User: The target is the putative PTS system IIABC component from Corynebacterium.

Target sequence: MTIPLSVRSPLSGTVVNLTQVPDPIFAMGTVGAGVAVIPDPGVEVVHITSPVDGLITRIMPHLFVVQPRSDVSLLVHLGVDTARLRGQGFDAKLSENSAVKQGQVVCSYAPKEIGRMGFDPIVMVVAMQHPQQLLEDVMIAGEPCEQGDRLYSL

Starting binder: SARKAEAEKAKEVMKEALETGKKPPADDVVVFRDFLYENEEDPEDPNIKELKALYEKLLKIAESN

In silico complex, binder last:
Amino acid sequence: MTIPLSVRSPLSGTVVNLTQVPDPIFAMGTVGAGVAVIPDPGVEVVHITSPVDGLITRIMPHLFVVQPRSDVSLLVHLGVDTARLRGQGFDAKLSENSAVKQGQVVCSYAPKEIGRMGFDPIVMVVAMQHPQQLLEDVMIAGEPCEQGDRLYSL
Amino acid sequence: SARKAEAEKAKEVMKEALETGKKPPADDVVVFRDFLYENEEDPEDPNIKELKALYEKLLKIAESN
């Protein structure tokens, strides 16, 4: 018997399909299955929360990976091409091997500053190497979400 | 630098995937792609051309069943 894992939104915003993200590696499903969230407008600093309870297995200014189970990892990527910013506009609050609870702040970022620098501040929330058709309870694209709302279940 | 160390680690993971045919961890794919984007402004660099060719092969493995 498998207990469903709810993946909760790291931020408030608007849900879009991964296929609409202007980053082919995410849009084509190469990384895995999930959704993206466009941050609410007008917020200077967004405090990004962990989508699940788990272990931070990788963290960089613009992305982190949390592992809730041995066979499941979630990748949260902040913005498109934002590695080019080399940390400008981002502030990691935790380190690798930190245990986290769902809803705990992992990092923060500045979507308006990132946008002003010419980068899309959209956030991708992806179950690594998971088939899109096997996601359950997927939030409808175009709908608003609050931080902590269920985006999908695994 | 830390960026070069991450790129070298990602390159090692990519080479292992090519040798074994085993799908690489998806986060390593993202990090390697990000490294290429950071260096895209110098497309004539032979090292960048080599890495792009490696990445193209990797994507075929990463997207296979």

Advisor: All structures and binding outcomes here are predictions from modeled complexes, not measurements.

User: The binder's V31 packs against the target's R58. What does V31W do?

Advisor: It is predicted to weaken binding. W31 still meets R58, but binder D27 loses target V65, suggesting that the bulky ring disturbs the nearby fit.

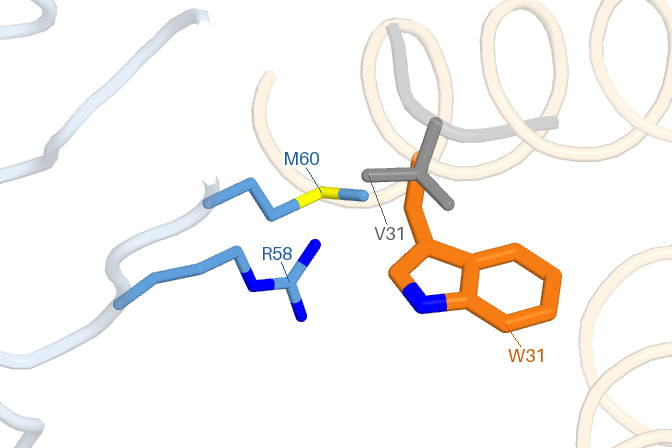
V31W near R58 and M60, with the old side chain gray, the new one orange and target residues blue. Only one of the repeated predictions is pictured each time, with dashes for its possible hydrogen bonds; some don't hold up in repeat predictions, and the text doesn't count them.

User: Binder V30 rests on the target's V31. How about V30Y?

Advisor: This candidate is a far poorer predicted binder, with no reliable placement on the target. Tyrosine may be too large for the site.

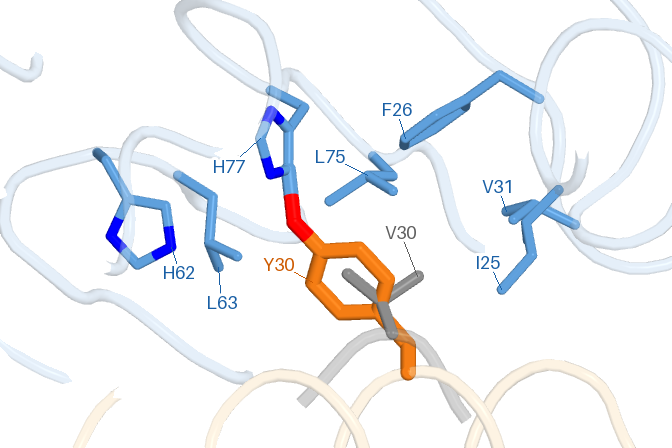
V30Y among target I25, F26, V31 and L75.

User: What about R33D, where the binder's arginine forms a salt bridge with target D23?

Advisor: It is predicted to bind far worse, and its position on the target is uncertain. Reversing the charge probably turns attraction to D23 into repulsion.

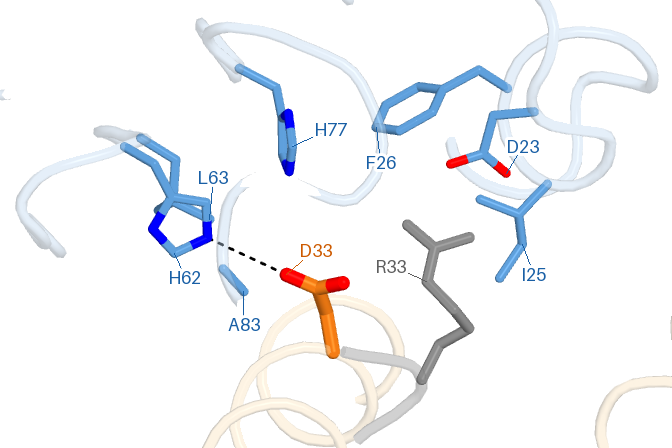
R33D with target D23, I25 and F26.

User: And V30F, at the binder valine that touches target V31?

Advisor: It is much less likely to bind, by the model, and finds no convincing pose. Phenylalanine lacks tyrosine's hydroxyl, so the ring's bulk is the likelier problem.

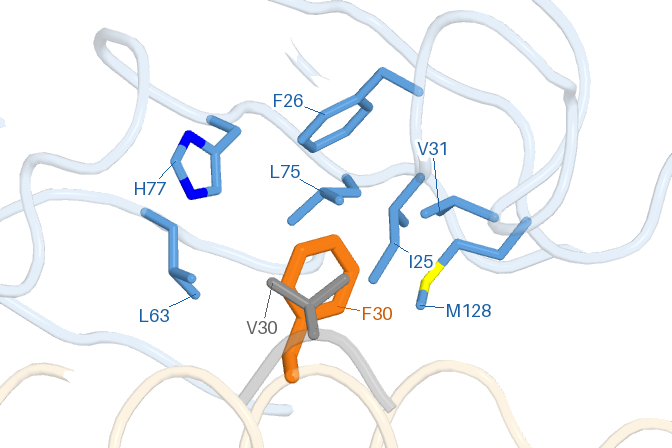
V30F with target V31, L63, L75 and M128.

User: Binder A26, in the second helix, touches target V31, M128 and Q129. What happens with A26P?

Advisor: Predicted binding is about the same, so the parent stays. P26 keeps all those partners, perhaps because proline is compact and often tolerated near the start of a helix.

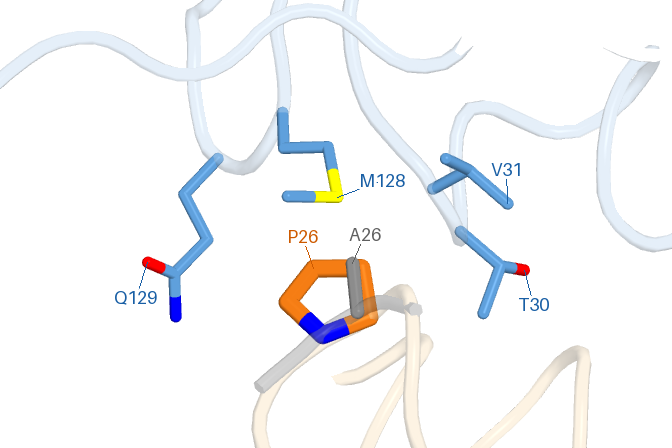
A26P beside target V31, M128 and Q129.

User: Suppose that alanine changes by A26L, together with E63M. Binder E63 packs against and hydrogen-bonds to target T30.

Advisor: The pair is expected to make a weaker binder, with no dependable pose. Leucine may crowd its site, and methionine gives up a polar side chain, but neither can be singled out.

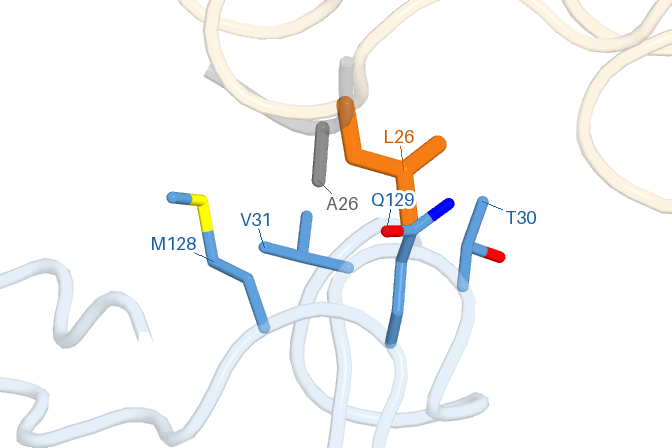
A26L near target T30, V31, M128 and Q129.

User: Binder Y37 lies against target D81 and R84, with a backbone hydrogen bond to R84. What does Y37R give?

Advisor: Predicted binding hardly moves. R37 forms a salt bridge with D81 but sits close to the positive R84, so attraction and repulsion may cancel.

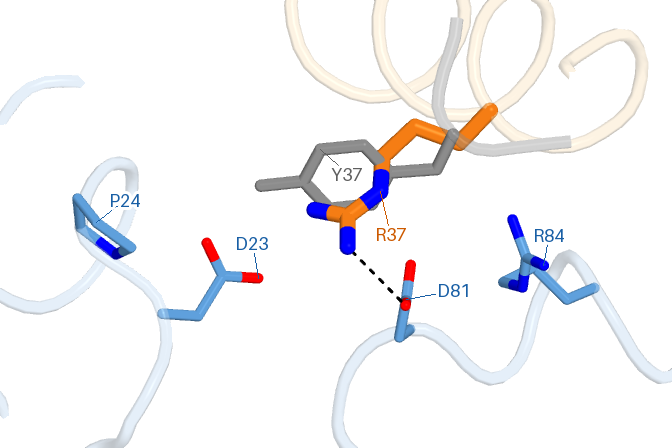
Y37R with target D81 and R84.

User: How do V29Y and E38D fare together? Binder V29 grazes target I25, and E38 packs against target A83.

Advisor: They are predicted to weaken binding greatly, and no trustworthy complex emerges. Added bulk at 29 or shorter reach at 38 could be responsible.

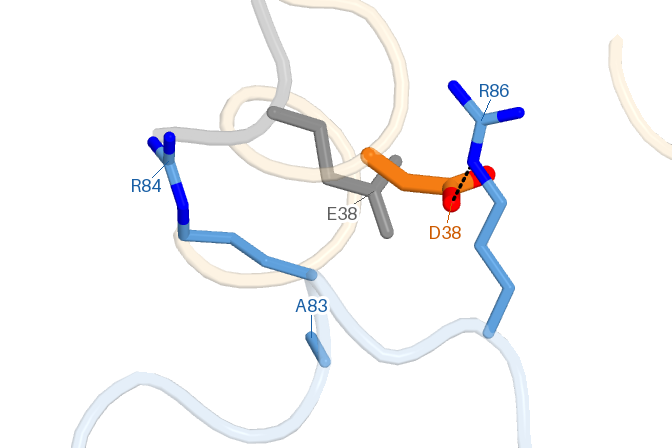
E38D near target A83, R84 and R86.

User: Y55, in the binder's third helix, only brushes target I25. What about Y55K?

Advisor: It is expected to be a far weaker binder, without a settled pose. So faint a contact doesn't explain that, though the tyrosine might support the binder's own fold.

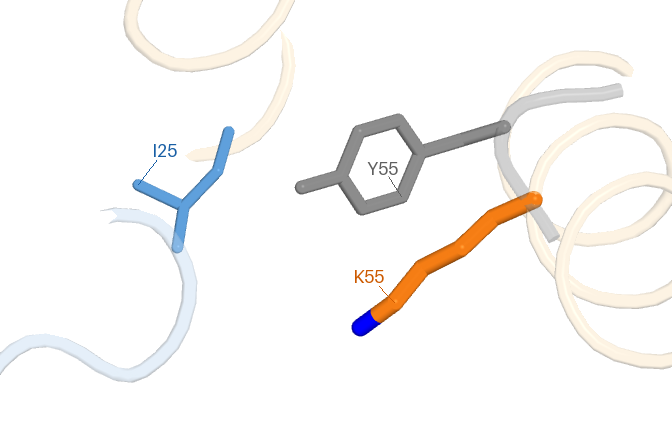
Y55K, laid onto the parent's pose, near target I25.

User: Next is Y37L with E63Q, at the binder's contacts with target D81 and R84 and with T30, respectively.

Advisor: This candidate is predicted to bind far better and becomes the parent. L37 still packs against D81 and R84, though without the backbone hydrogen bond, and Q63 keeps both kinds of contact with T30. Binder E38 gains packing and a salt bridge with target R86. A smaller residue at 37 may let the helix settle, but the credit belongs to the pair.

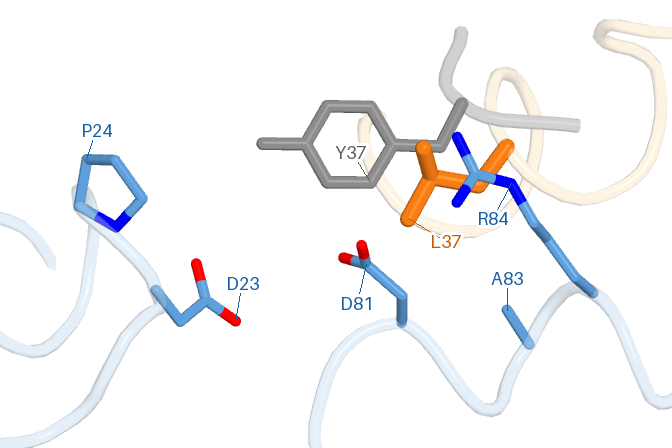
Y37L with target D81, A83 and R84.

User: In this parent, the binder's loop residue P24 only skims target Q129. What does P24F do?

Advisor: It is a much poorer predicted binder. F24 makes a backbone hydrogen bond to Q129, but binder V30 and V31 lose target F26 and M60, and E38 loses its salt bridge to R86. Proline's rigidity may help position the helix that follows.

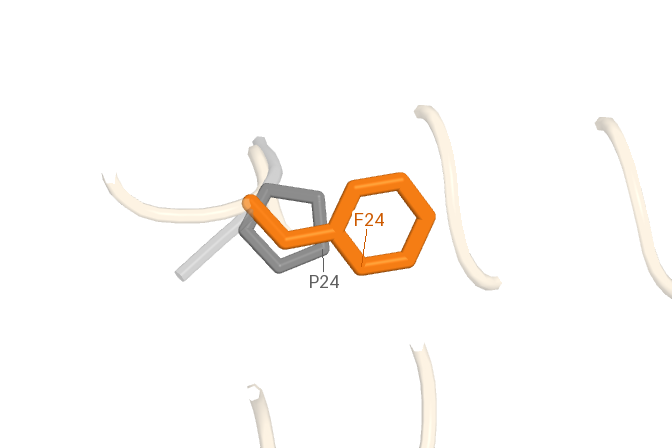
P24F, with no target residue close enough to draw.

User: Binder D34 hydrogen-bonds to target H62 and H77 and packs against H62 and A83. And with D34H?

Advisor: Binding is predicted to weaken sharply. H34 adds contact with M60 and keeps the bond to H62, but loses H77. A small, negative hydrogen-bond acceptor probably suits these histidines better than another ring.

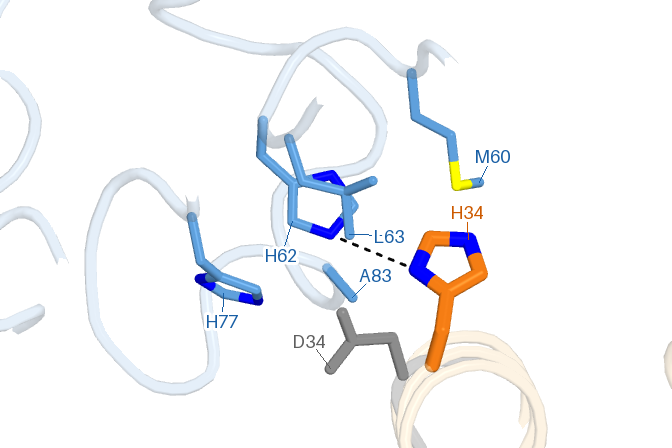
D34H with target M60, H62, H77 and A83.

User: What about D27E with E38D? Binder D27 has a salt bridge and backbone hydrogen bond to target R58 and touches M128. E38 meets target R86 through packing, a salt bridge and a backbone hydrogen bond.

Advisor: Predicted binding is essentially unchanged, so the parent remains. E27 keeps the salt bridge and M128, trading the backbone bond for packing against R58, while D38 retains the R86 contacts. The changes could each be neutral, or could offset one another.

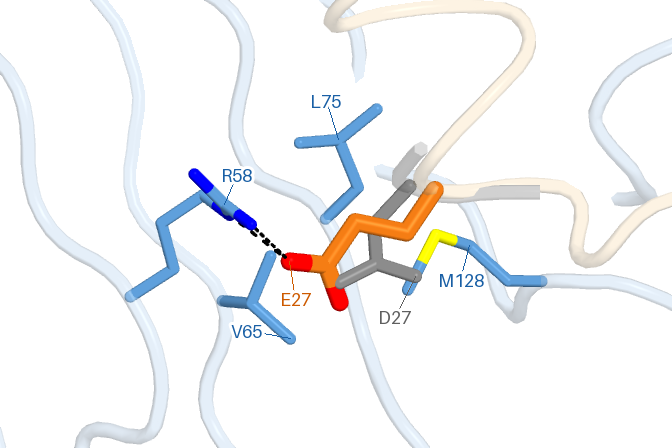
D27E with target R58, V65, L75 and M128.

User: And D27E alone, at that same contact with target R58 and M128?

Advisor: It is a better predicted binder and takes over as the parent. The longer side chain packs along R58 while keeping the salt bridge, and binder A26 gains a backbone hydrogen bond to target Q129. The extra reach probably helps, even though binder D28 loses its bridge to R58. By comparison, E38D seems to cancel this gain.

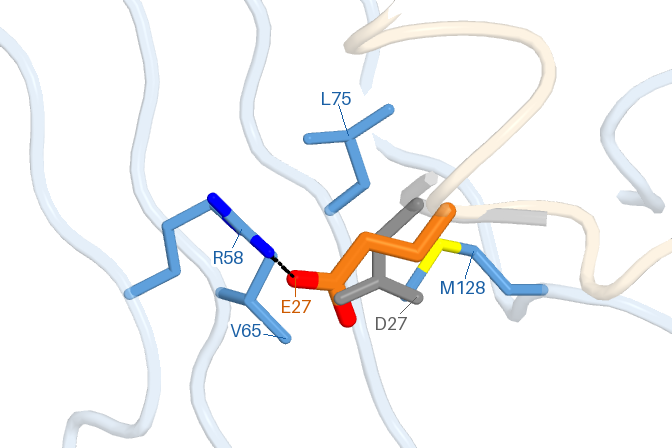
D27E alone, beside target R58 and M128.

User: Binder V30 now touches target V31 and L75. How does V30F do in this parent?

Advisor: It is predicted to bind worse. F30 reaches R58, L63, L75 and M128, but binder A26 loses its hydrogen bond to Q129, and D34 loses its bond to H77. The ring may wedge the helix out of place.

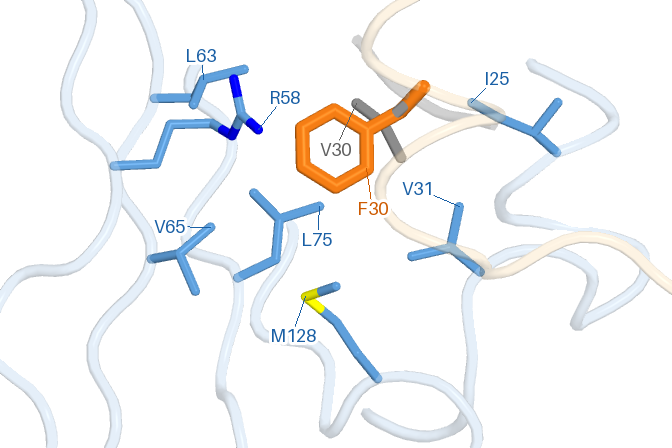
V30F among target R58, L63, L75 and M128.

User: I48, in the binder's third helix, has no lasting contact with the target. What does I48Y do?

Advisor: It is about as likely to bind, by the model, and isn't kept. Y48 also stays clear of the target, which may be why it matters little.

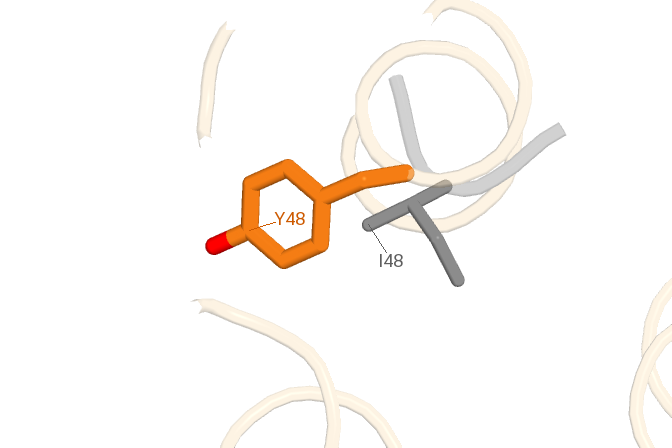
I48Y, with no target residue near enough to show.

User: Consider V31E with R33E. Binder V31 packs against target R58, while R33 pairs with target D23 and touches I25.

Advisor: The candidate is expected to be a much weaker binder. E31 forms a salt bridge with R58, but binder E27 loses its own. E33 still touches I25, yet faces the negative D23 and D81. That repulsion would fit the R33D result, though both changes may contribute.

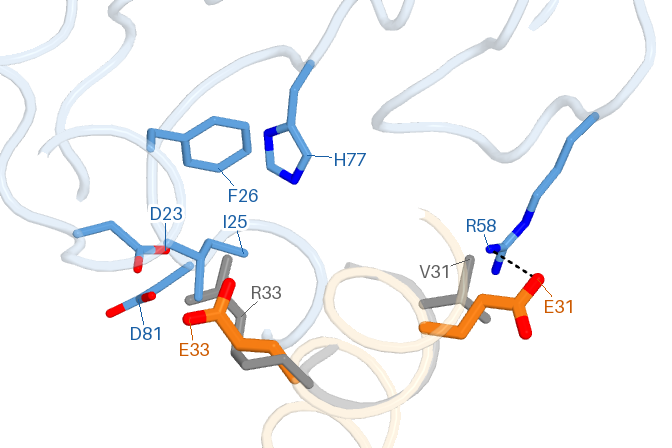
V31E and R33E with target D23, I25, R58 and D81.

User: E6, in the binder's first helix, makes no consistent contact with the target. What about E6M?

Advisor: It is predicted to strengthen binding greatly, giving a new parent. M6 has no persistent target contact either, so the contacts don't explain the gain. An effect on the binder's own helix packing or charge is possible.

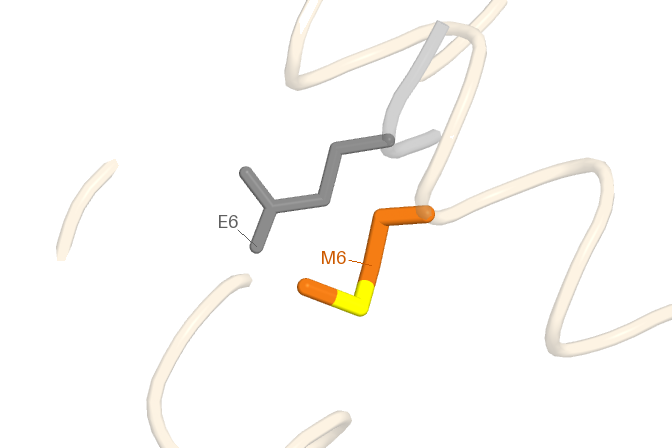
E6M, with no target residue close enough to appear.

User: What does V31E do alone, replacing the binder valine against target R58?

Advisor: It is less likely to bind, by the model, so the parent stands. Again E31 gains a salt bridge to R58 while binder E27 loses one, suggesting that the glutamates compete for that arginine.

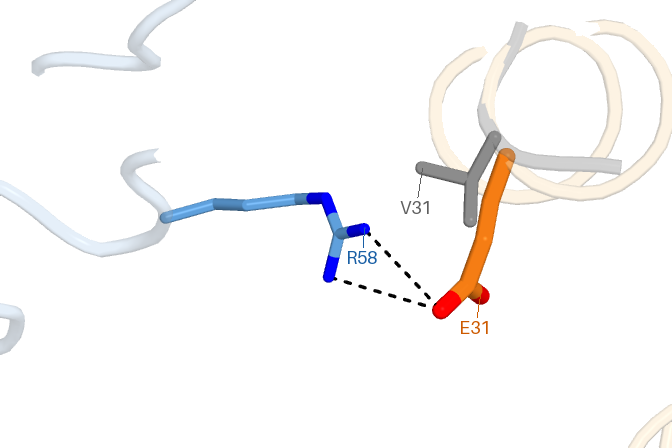
V31E beside target R58.

User: Which design is best overall?

Advisor: The one carrying E6M, D27E, Y37L and E63Q. It is predicted to bind far better than the start, with a confidently modeled interface.

Final binder: SARKAMAEKAKEVMKEALETGKKPPAEDVVVFRDFLLENEEDPEDPNIKELKALYEKLLKIAQSN

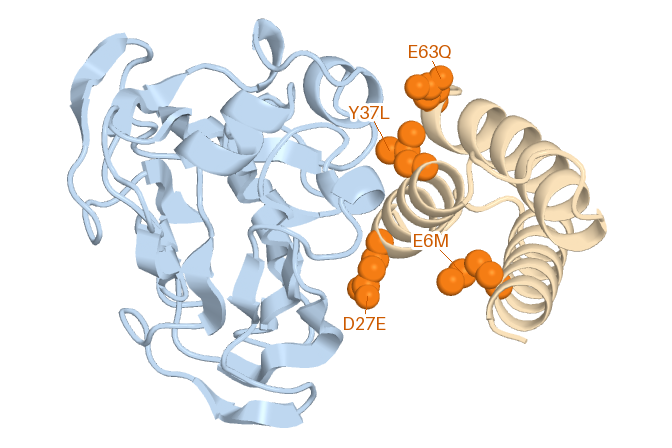
The final complex, with the target pale blue, the binder pale orange and the changed side chains as orange spheres.

User: What does this target want from a binder?

Advisor: The predictions favor an interface carried by the binder's second helix, with compact nonpolar residues amid well-placed charges. Alanine or proline suits position 26, against target V31 and Q129. Valine suits 30, against target V31 and L75, and 31, against R58.

For charges, they favor glutamate at 27 for target R58, arginine at 33 for D23, and aspartate at 34 for H62 and H77. Binder E38 meets target A83 and R86, while the loop's E40 and E41 pair with R84 and R86. Leucine at 37, against target D81 and R84, and glutamine at 63, against T30, are favored as a pair. At or beyond the interface's edge, the model prefers M6, P24 and Y55.

The predictions argue against aromatic rings at 30 or 31, a competing acid at 31, negative charge at 33, histidine at 34 and probably a shorter acid at 38.